# Designing a nanobody against a bacterial CaMKII association-domain protein

Our target was a bacterial protein containing a calcium/calmodulin-dependent protein kinase II association domain.

The target sequence: MSKRPEEILEAWVSAINSGDVDGVLAMYDEGSVLIPTFSNKMINTPALLREYFEKLAARERLSVSLHRKKVIVQHIRGEVYSMSGLYCWQFDVDDELLSFEARFSYVVDMALPAPILHHHSSQIPRML

The starting nanobody, numbered sequentially along the chain: QVQLVESGGGLVQPGGSLRLSCAASRSFSTGASWGWYRQAPGKERESVASHFGEDFTLYADSVKGRFTISRDNAKNTVYLQMNSLKPEDTAVYYCTTQDRDEKELSWGQGTQVTVSS

The predicted pose of the binder on its target:
Amino acid sequence: MSKRPEEILEAWVSAINSGDVDGVLAMYDEGSVLIPTFSNKMINTPALLREYFEKLAARERLSVSLHRKKVIVQHIRGEVYSMSGLYCWQFDVDDELLSFEARFSYVVDMALPAPILHHHSSQIPRML
Amino acid sequence: QVQLVESGGGLVQPGGSLRLSCAASRSFSTGASWGWYRQAPGKERESVASHFGEDFTLYADSVKGRFTISRDNAKNTVYLQMNSLKPEDTAVYYCTTQDRDEKELSWGQGTQVTVSS
């Protein structure tokens, strides 16, 4: 088959870490839904998606690191896959670099030039 | 709907090179995504290369290190440089694009690449 779905995840991580908002947005299908870590809104339009990632990229020392060994890829049908796992966000809060572990899931269609159809990201619960 | 015109295909010997072009009928934002796809006889169309925004590219494993996607914003054109061509690269090659404000994929008629001695 052509491209592997985990390569989309790697490209997304690289785009976030380089601060390339247009590169990040280019990976999301126009009809995509994002449930983001750092907002209480469901992001379901291109305008809301740009607003979210522009605000996120404006944070000082923003980065995300992927726990690659914990990524689970599931083939759904045709060129559609889900990817689930953990990543760690970092950025400055009041001049202190803080870390925020999050759980994610993506649904991607590898037949599309903008393959991300769905992305859910949430912080790990503090009380378990 | 945007119109896309592919060109640059042809007959080439194994190990040779070709550069495909995809000219668009209008300009696109720096955030647009571009793709090259190919279809061999009797097979499904497959993604070969993608270009996200300004600097991010992704390639099928079968072409990594041999093919390079690039764009020239001034000419509204995307290229696929194909080096070290193999017989299994023989296919009709298509380009496509998606800007954030459009949902529909546009396809040209494609350009034939034949790798044969």

Every structure and binding outcome here was computed from predicted interfaces, and none was measured.

## 1. S33→G/S50→G

The S33→G/S50→G variant's affinity was estimated to be lower than that of the starting design. In the binder, S33 of CDR1 had rested against target P113, and S50 of CDR2 had hydrogen-bonded to target K3. Glycine has no side chain to do either job, and the variant could not be placed with confidence. Either loss could have been responsible, so we kept the starting design as the current lead.

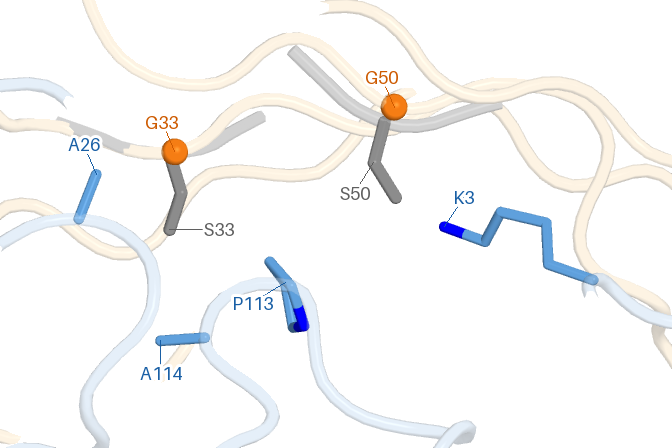
S33→G/S50→G near target K3, A26, P113 and A114, with old side chains in gray, new ones in orange and target residues in blue. Only one of the repeated predictions is pictured each time, with dashes for its possible hydrogen bonds; the text goes by what most predictions agree on, which may be fewer bonds.

## 2. F56→M/L58→I

Here was the call for F56→M/L58→I: predicted binding was down. Both positions belong to the binder's CDR2, where F56 had lain against target S14, A15 and D20, and L58 against target K3, E7 and I8. The replacements were still hydrophobic, but methionine is flexible and isoleucine branches closer to the backbone than leucine. Shape may therefore have mattered, although no reliable binding pose emerged to show us where. We carried neither forward.

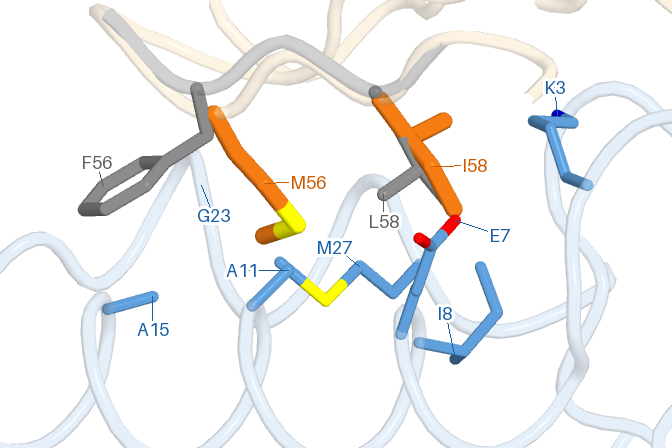
F56→M/L58→I laid onto the earlier design's pose, with target K3, E7, I8, A15 and M27.

## 3. G31→S/S33→A

The computed annotation for G31→S/S33→A was affinity-enhancing. In CDR1, G31 had only grazed target D22 and A26, whereas serine sat against target D22 and L25 and hydrogen-bonded to target R50. Alanine at binder position 33 kept the contact with target P113 and added A26 and A114, a nonpolar patch that plausibly suited a methyl group.

CDR3 adjusted too. Binder Q98 gained a hydrogen bond to target D29, while binder R100 reached the backbone of target Y28, met P46 and escaped the like charge of R50. We could not divide the credit between the substitutions, and together they became the current lead.

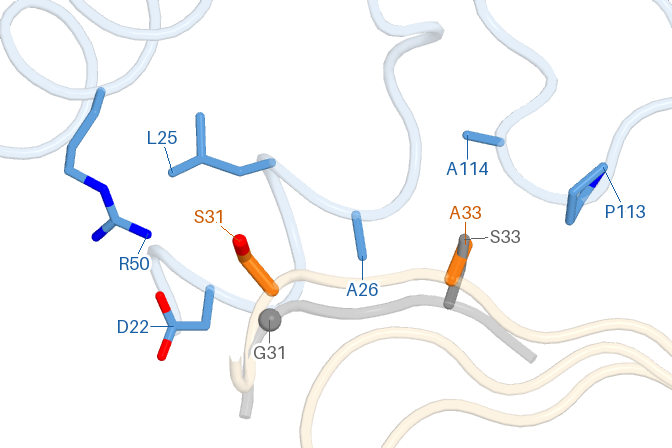
G31→S/S33→A with target D22, L25, A26, R50, P113 and A114.

## 4. L58→F

The modelled effect of L58→F on binding was strongly negative. This time the CDR2 leucine was changed alone, so we could assign the loss to it. It had fitted against target K3, E7 and I8, and with phenylalanine the predicted complex became uncertain. A rigid ring was probably too bulky for that space. Leucine stayed.

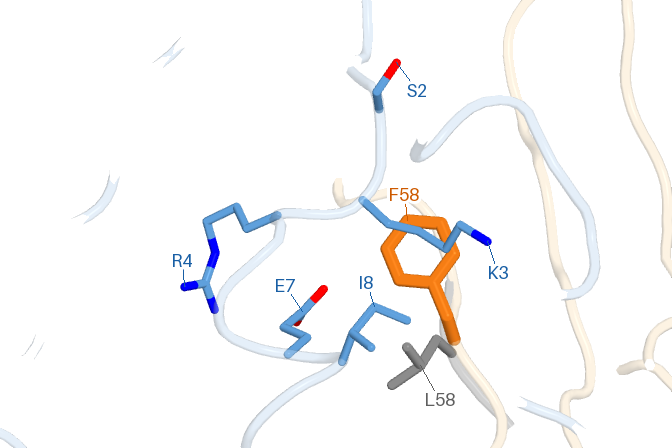
L58→F superposed on the earlier design's pose, beside target S2, K3, R4, E7 and I8.

## 5. A33→W

In the predictions, variant A33→W behaved as a severely compromised binder. The CDR1 alanine had nestled against target A26, P113 and A114, and tryptophan gave no dependable pose. The likely lesson was that this nonpolar patch lay too close to the binder's backbone to admit a large double ring. We retained alanine.

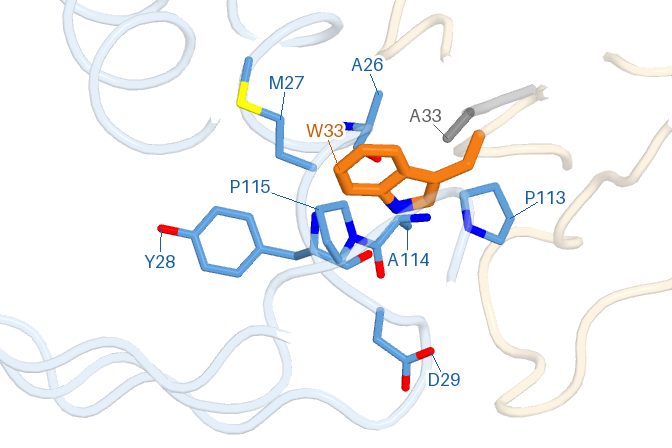
A33→W placed on the earlier design's pose, among target A26, M27, P113, A114 and P115.

## 6. Y59→N/T96→Y

Per the model, Y59→N/T96→Y probably lowered affinity for the target. Position 59 in CDR2 only brushed target K3 and E7 with either side chain, and position 96 in CDR3 touched target P113 both before and after.

The visible changes lay elsewhere. Binder A33 lost its contacts with target A26, P113 and A114. The backbone of binder E54 gained a hydrogen bond to target D20, and binder R100 reached target E30 and L49, but these evidently did not compensate. Perhaps the new tyrosine crowded alanine off the patch, though it was never tested alone. The current lead stood.

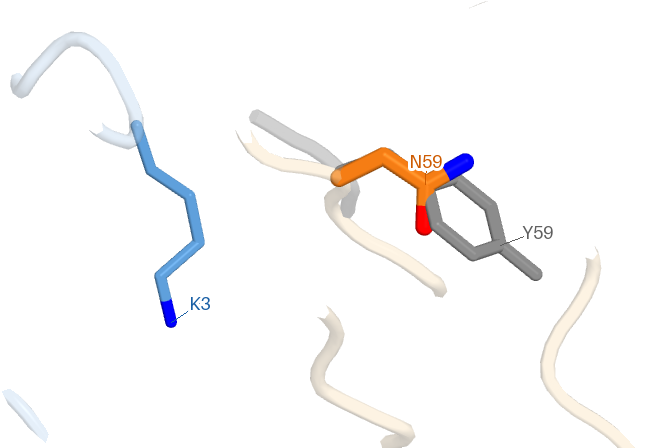
Y59→N from the Y59→N/T96→Y variant, with target K3.

## 7. S31→N/R100→Y

The S31→N/R100→Y variant's affinity was estimated to be far below that of the current lead. S31 in CDR1 had touched target D22 and L25 and hydrogen-bonded to R50. R100 in CDR3 had donated hydrogen bonds to the target backbone at Y28 and D29 and leaned on Y28 and P46. Asparagine needs more room than serine, and tyrosine lacks arginine's charge and flexibility. Either could explain why no convincing complex was found, and we dropped both.

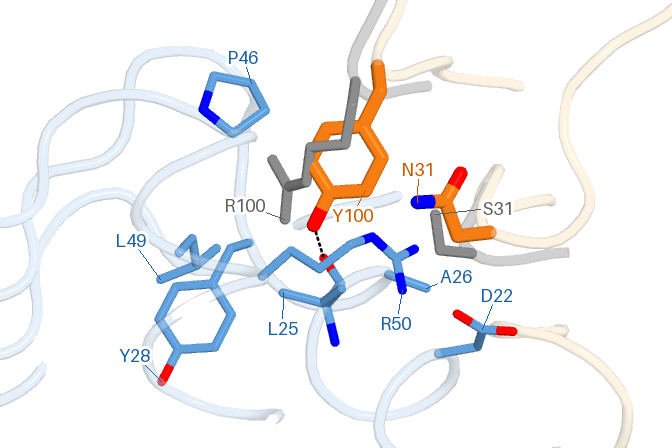
S31→N/R100→Y with target D22, L25, Y28, P46 and R50.

## 8. A33→S/S50→G

For A33→S/S50→G, the call was that predicted binding was sharply down. Serine put a hydroxyl back where the binder's alanine had met target A26, P113 and A114, while glycine removed the hydroxyl that had bonded to target K3. The pose was again unreliable. We had now seen S50→G in two weaker variants, which was suggestive, but position 33 had changed in both. Neither substitution was kept.

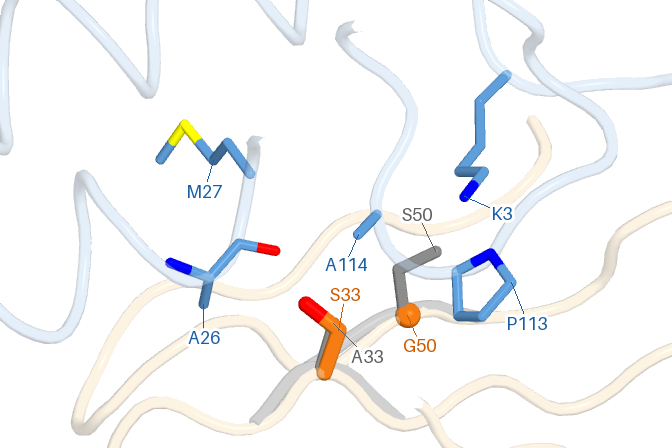
A33→S/S50→G overlaid on the earlier design's pose, with target K3, A26, P113 and A114.

## 9. G53→A/Q98→Y

G53→A/Q98→Y was annotated as strongly affinity-reducing in the model. G53 in CDR2 had skimmed target D22, G23 and A26, where even a methyl group might intrude. Q98 in CDR3 had lain along target P113 and A114, hydrogen-bonding to D29 and the A114 backbone. A tyrosine would struggle to reproduce the geometry of that amide. With no trustworthy structure to separate these explanations, we kept the current lead.

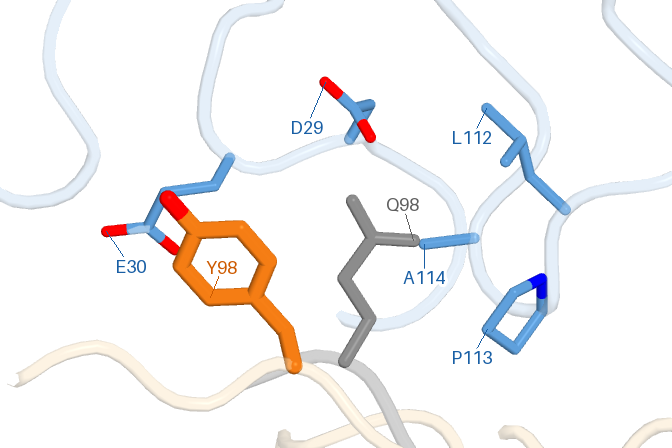
Q98→Y from the G53→A/Q98→Y variant, with target D29, E30, L112, P113 and A114.

## 10. K103→L

The computed effect of K103→L on binding was negative, and large. The CDR3 lysine had made only glancing contact with target E30, yet leucine left the complex without a well-defined pose. So slight a contact does not explain the result. A positive charge near this acidic part of the target may have helped, or lysine may have supported the loop's shape. It remained in place.

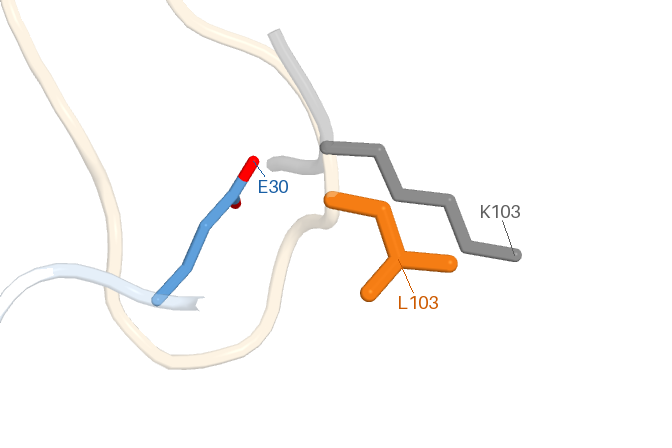
K103→L beside target E30.

## 11. S50→D/D99→H

Variant S50→D/D99→H was predicted to behave as a much poorer binder. You might expect aspartate at CDR2 position 50 to turn the hydrogen bond with target K3 into a salt bridge, but no credible pose appeared. A carboxylate may have been costly to bury there. D99 in CDR3 had no consistent contact with the target, though its replacement could still have disturbed the loop. We set both aside.

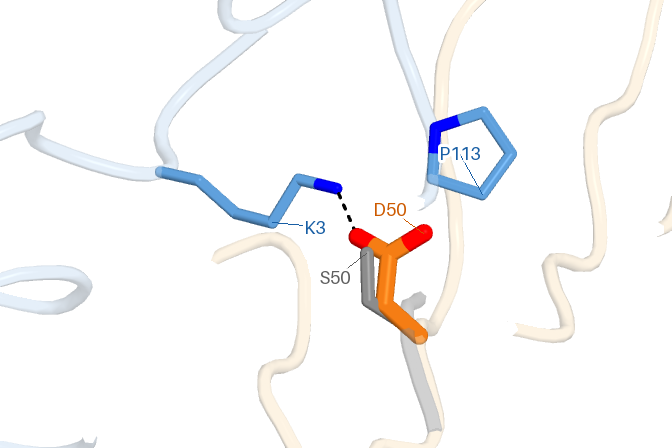
S50→D from the S50→D/D99→H variant, with target K3 and P113.

## 12. R100→K/D101→E

According to the model, R100→K/D101→E probably boosted affinity. In CDR3, arginine had hydrogen-bonded to the target backbone at Y28 and D29. Lysine bonded instead to the backbone at L25 and Y28, kept the contact with target P46 and added one with E30. Its compact charged tip may have fitted better between those carbonyls. Binder position 101 stayed essentially clear of the target with either acid, but we could not exclude an indirect contribution. The pair became the current lead.

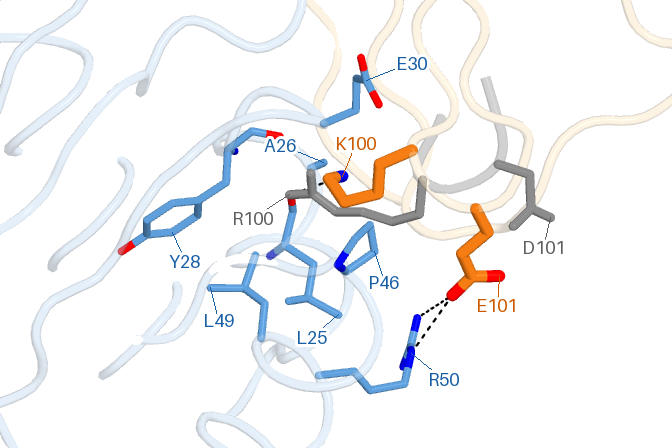
R100→K/D101→E with target L25, Y28, E30 and P46.

## 13. L105→Y

The L105→Y variant's affinity was estimated to be close to that of the current lead. The CDR3 leucine had simply touched target P113. Tyrosine preserved that contact, extended to target L112 and hydrogen-bonded to D29 and the A114 backbone. Why did this bring no clear gain? Possibly the new bonds only repaid the cost of displacing water. We stayed with leucine.

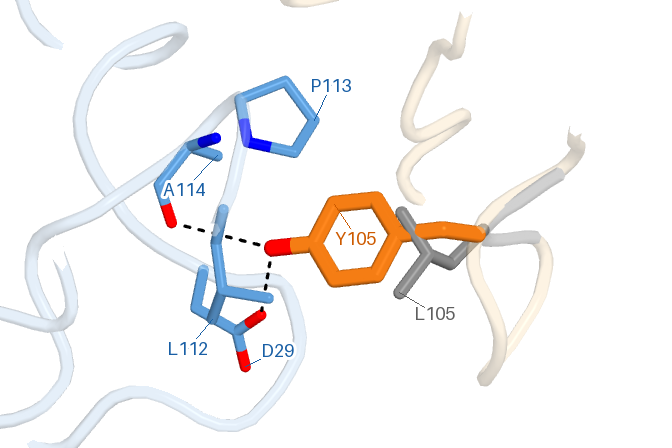
L105→Y with target D29, L112, P113 and A114.

## 14. F56→I

Here was the call for F56→I: modelled binding was up. The CDR2 phenylalanine had spread across target S14, A15, D20 and M27, while isoleucine settled against G23 and M27. The smaller, branched side chain may have fitted this nonpolar surface more snugly while avoiding the polar S14 and D20. Methionine had earlier been tried here only alongside L58→I, so that result did not show a need for a ring. F56→I joined the current lead.

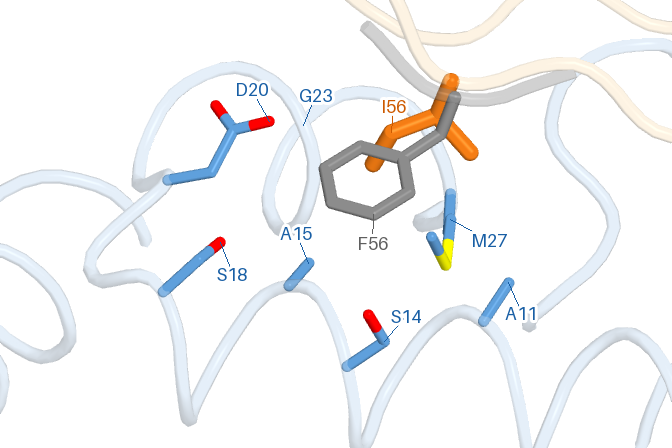
F56→I with target S14, A15, D20, G23 and M27.

## 15. K103→R

The predicted annotation for K103→R was affinity-neutral. Arginine in CDR3 made firmer contact with target E30 than lysine had, while binder E44 came near the like charge of target E79. Set beside the leucine result, this suggested that position 103 favored a long, positive side chain, with little to choose between the two. We kept lysine.

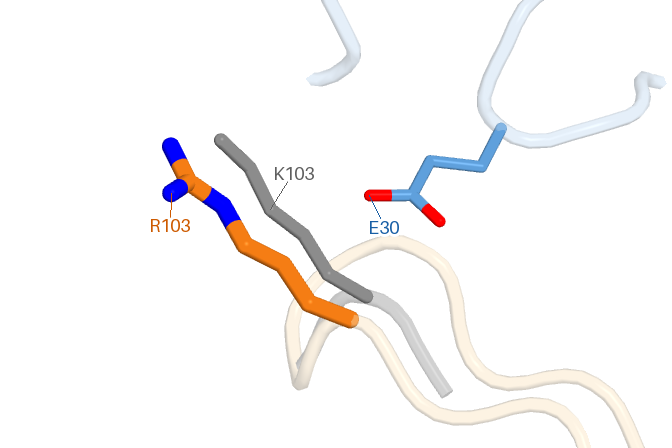
K103→R beside target E30.

## 16. T30→Y/E54→K

The expected effect of T30→Y/E54→K on binding was positive. In CDR1, tyrosine traded threonine's hydrogen bond to target D22 for packing against that residue. In CDR2, E54 had made no lasting contact, and lysine just reached target D20. Reversing the charge near these aspartates may have helped, although no salt bridge was seen there.

Elsewhere, binder Y37 gained contact with target P113 but lost a hydrogen bond to the L112 backbone. Binder I56 reached target A15, binder Q98 bonded to the target A114 backbone, and binder K100 lost its packing against target Y28. We carried both substitutions forward without knowing their separate contributions.

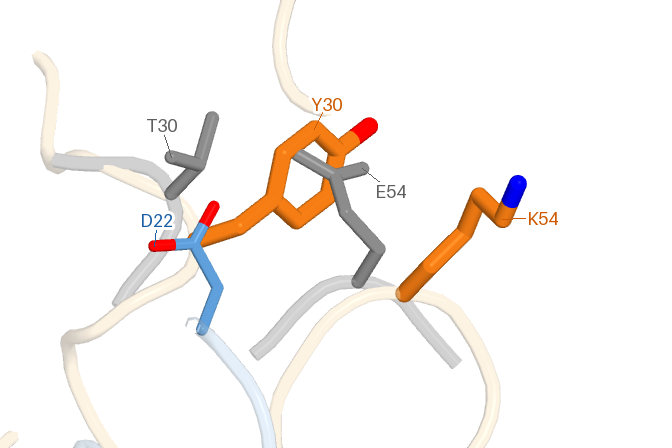
T30→Y/E54→K with target D22.

## What the predictions favored

That last variant was the best overall. It carried T30→Y/G31→S/S33→A/E54→K/F56→I/R100→K/D101→E and was predicted to bind far better than the starting design, with a confidently modelled interface.

The final sequence: QVQLVESGGGLVQPGGSLRLSCAASRSFSYSAAWGWYRQAPGKERESVASHFGKDITLYADSVKGRFTISRDNAKNTVYLQMNSLKPEDTAVYYCTTQDKEEKELSWGQGTQVTVSS

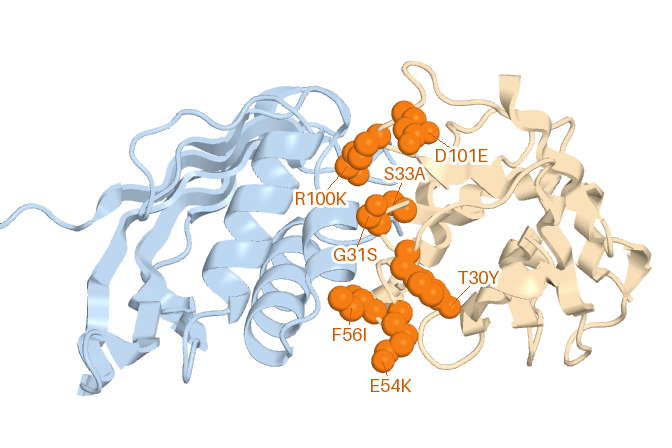
The final complex, with the target in pale blue, the binder in pale orange and side chains that differ from the start as orange spheres.

The predictions favored close-fitting nonpolar contacts. Binder A33, Y37, T96, Q98 and L105 gathered around target P113, with a small side chain preferred at 33. In CDR2, F52 covered target I8, A26, M27 and P115, flanked by aliphatic I56 and L58. Binder Y30 and the small S31 lay against target D22.

Polar groups completed the interface. Binder S47 and S50 hydrogen-bonded to target K3, the Q98 amide to target D29 and A114, and the K100 amine to the target backbone. Framework D61 and K64, never varied, formed salt bridges with target R4 and E7.

The clearest things to avoid were tryptophan at binder position 33, phenylalanine at 58 and leucine in place of the positive residue at 103. Replacing S50 or Q98 also looked risky, though only in paired substitutions. On this target, the predictions appeared to reward fit and suitable charge more than added bulk or extra contacts.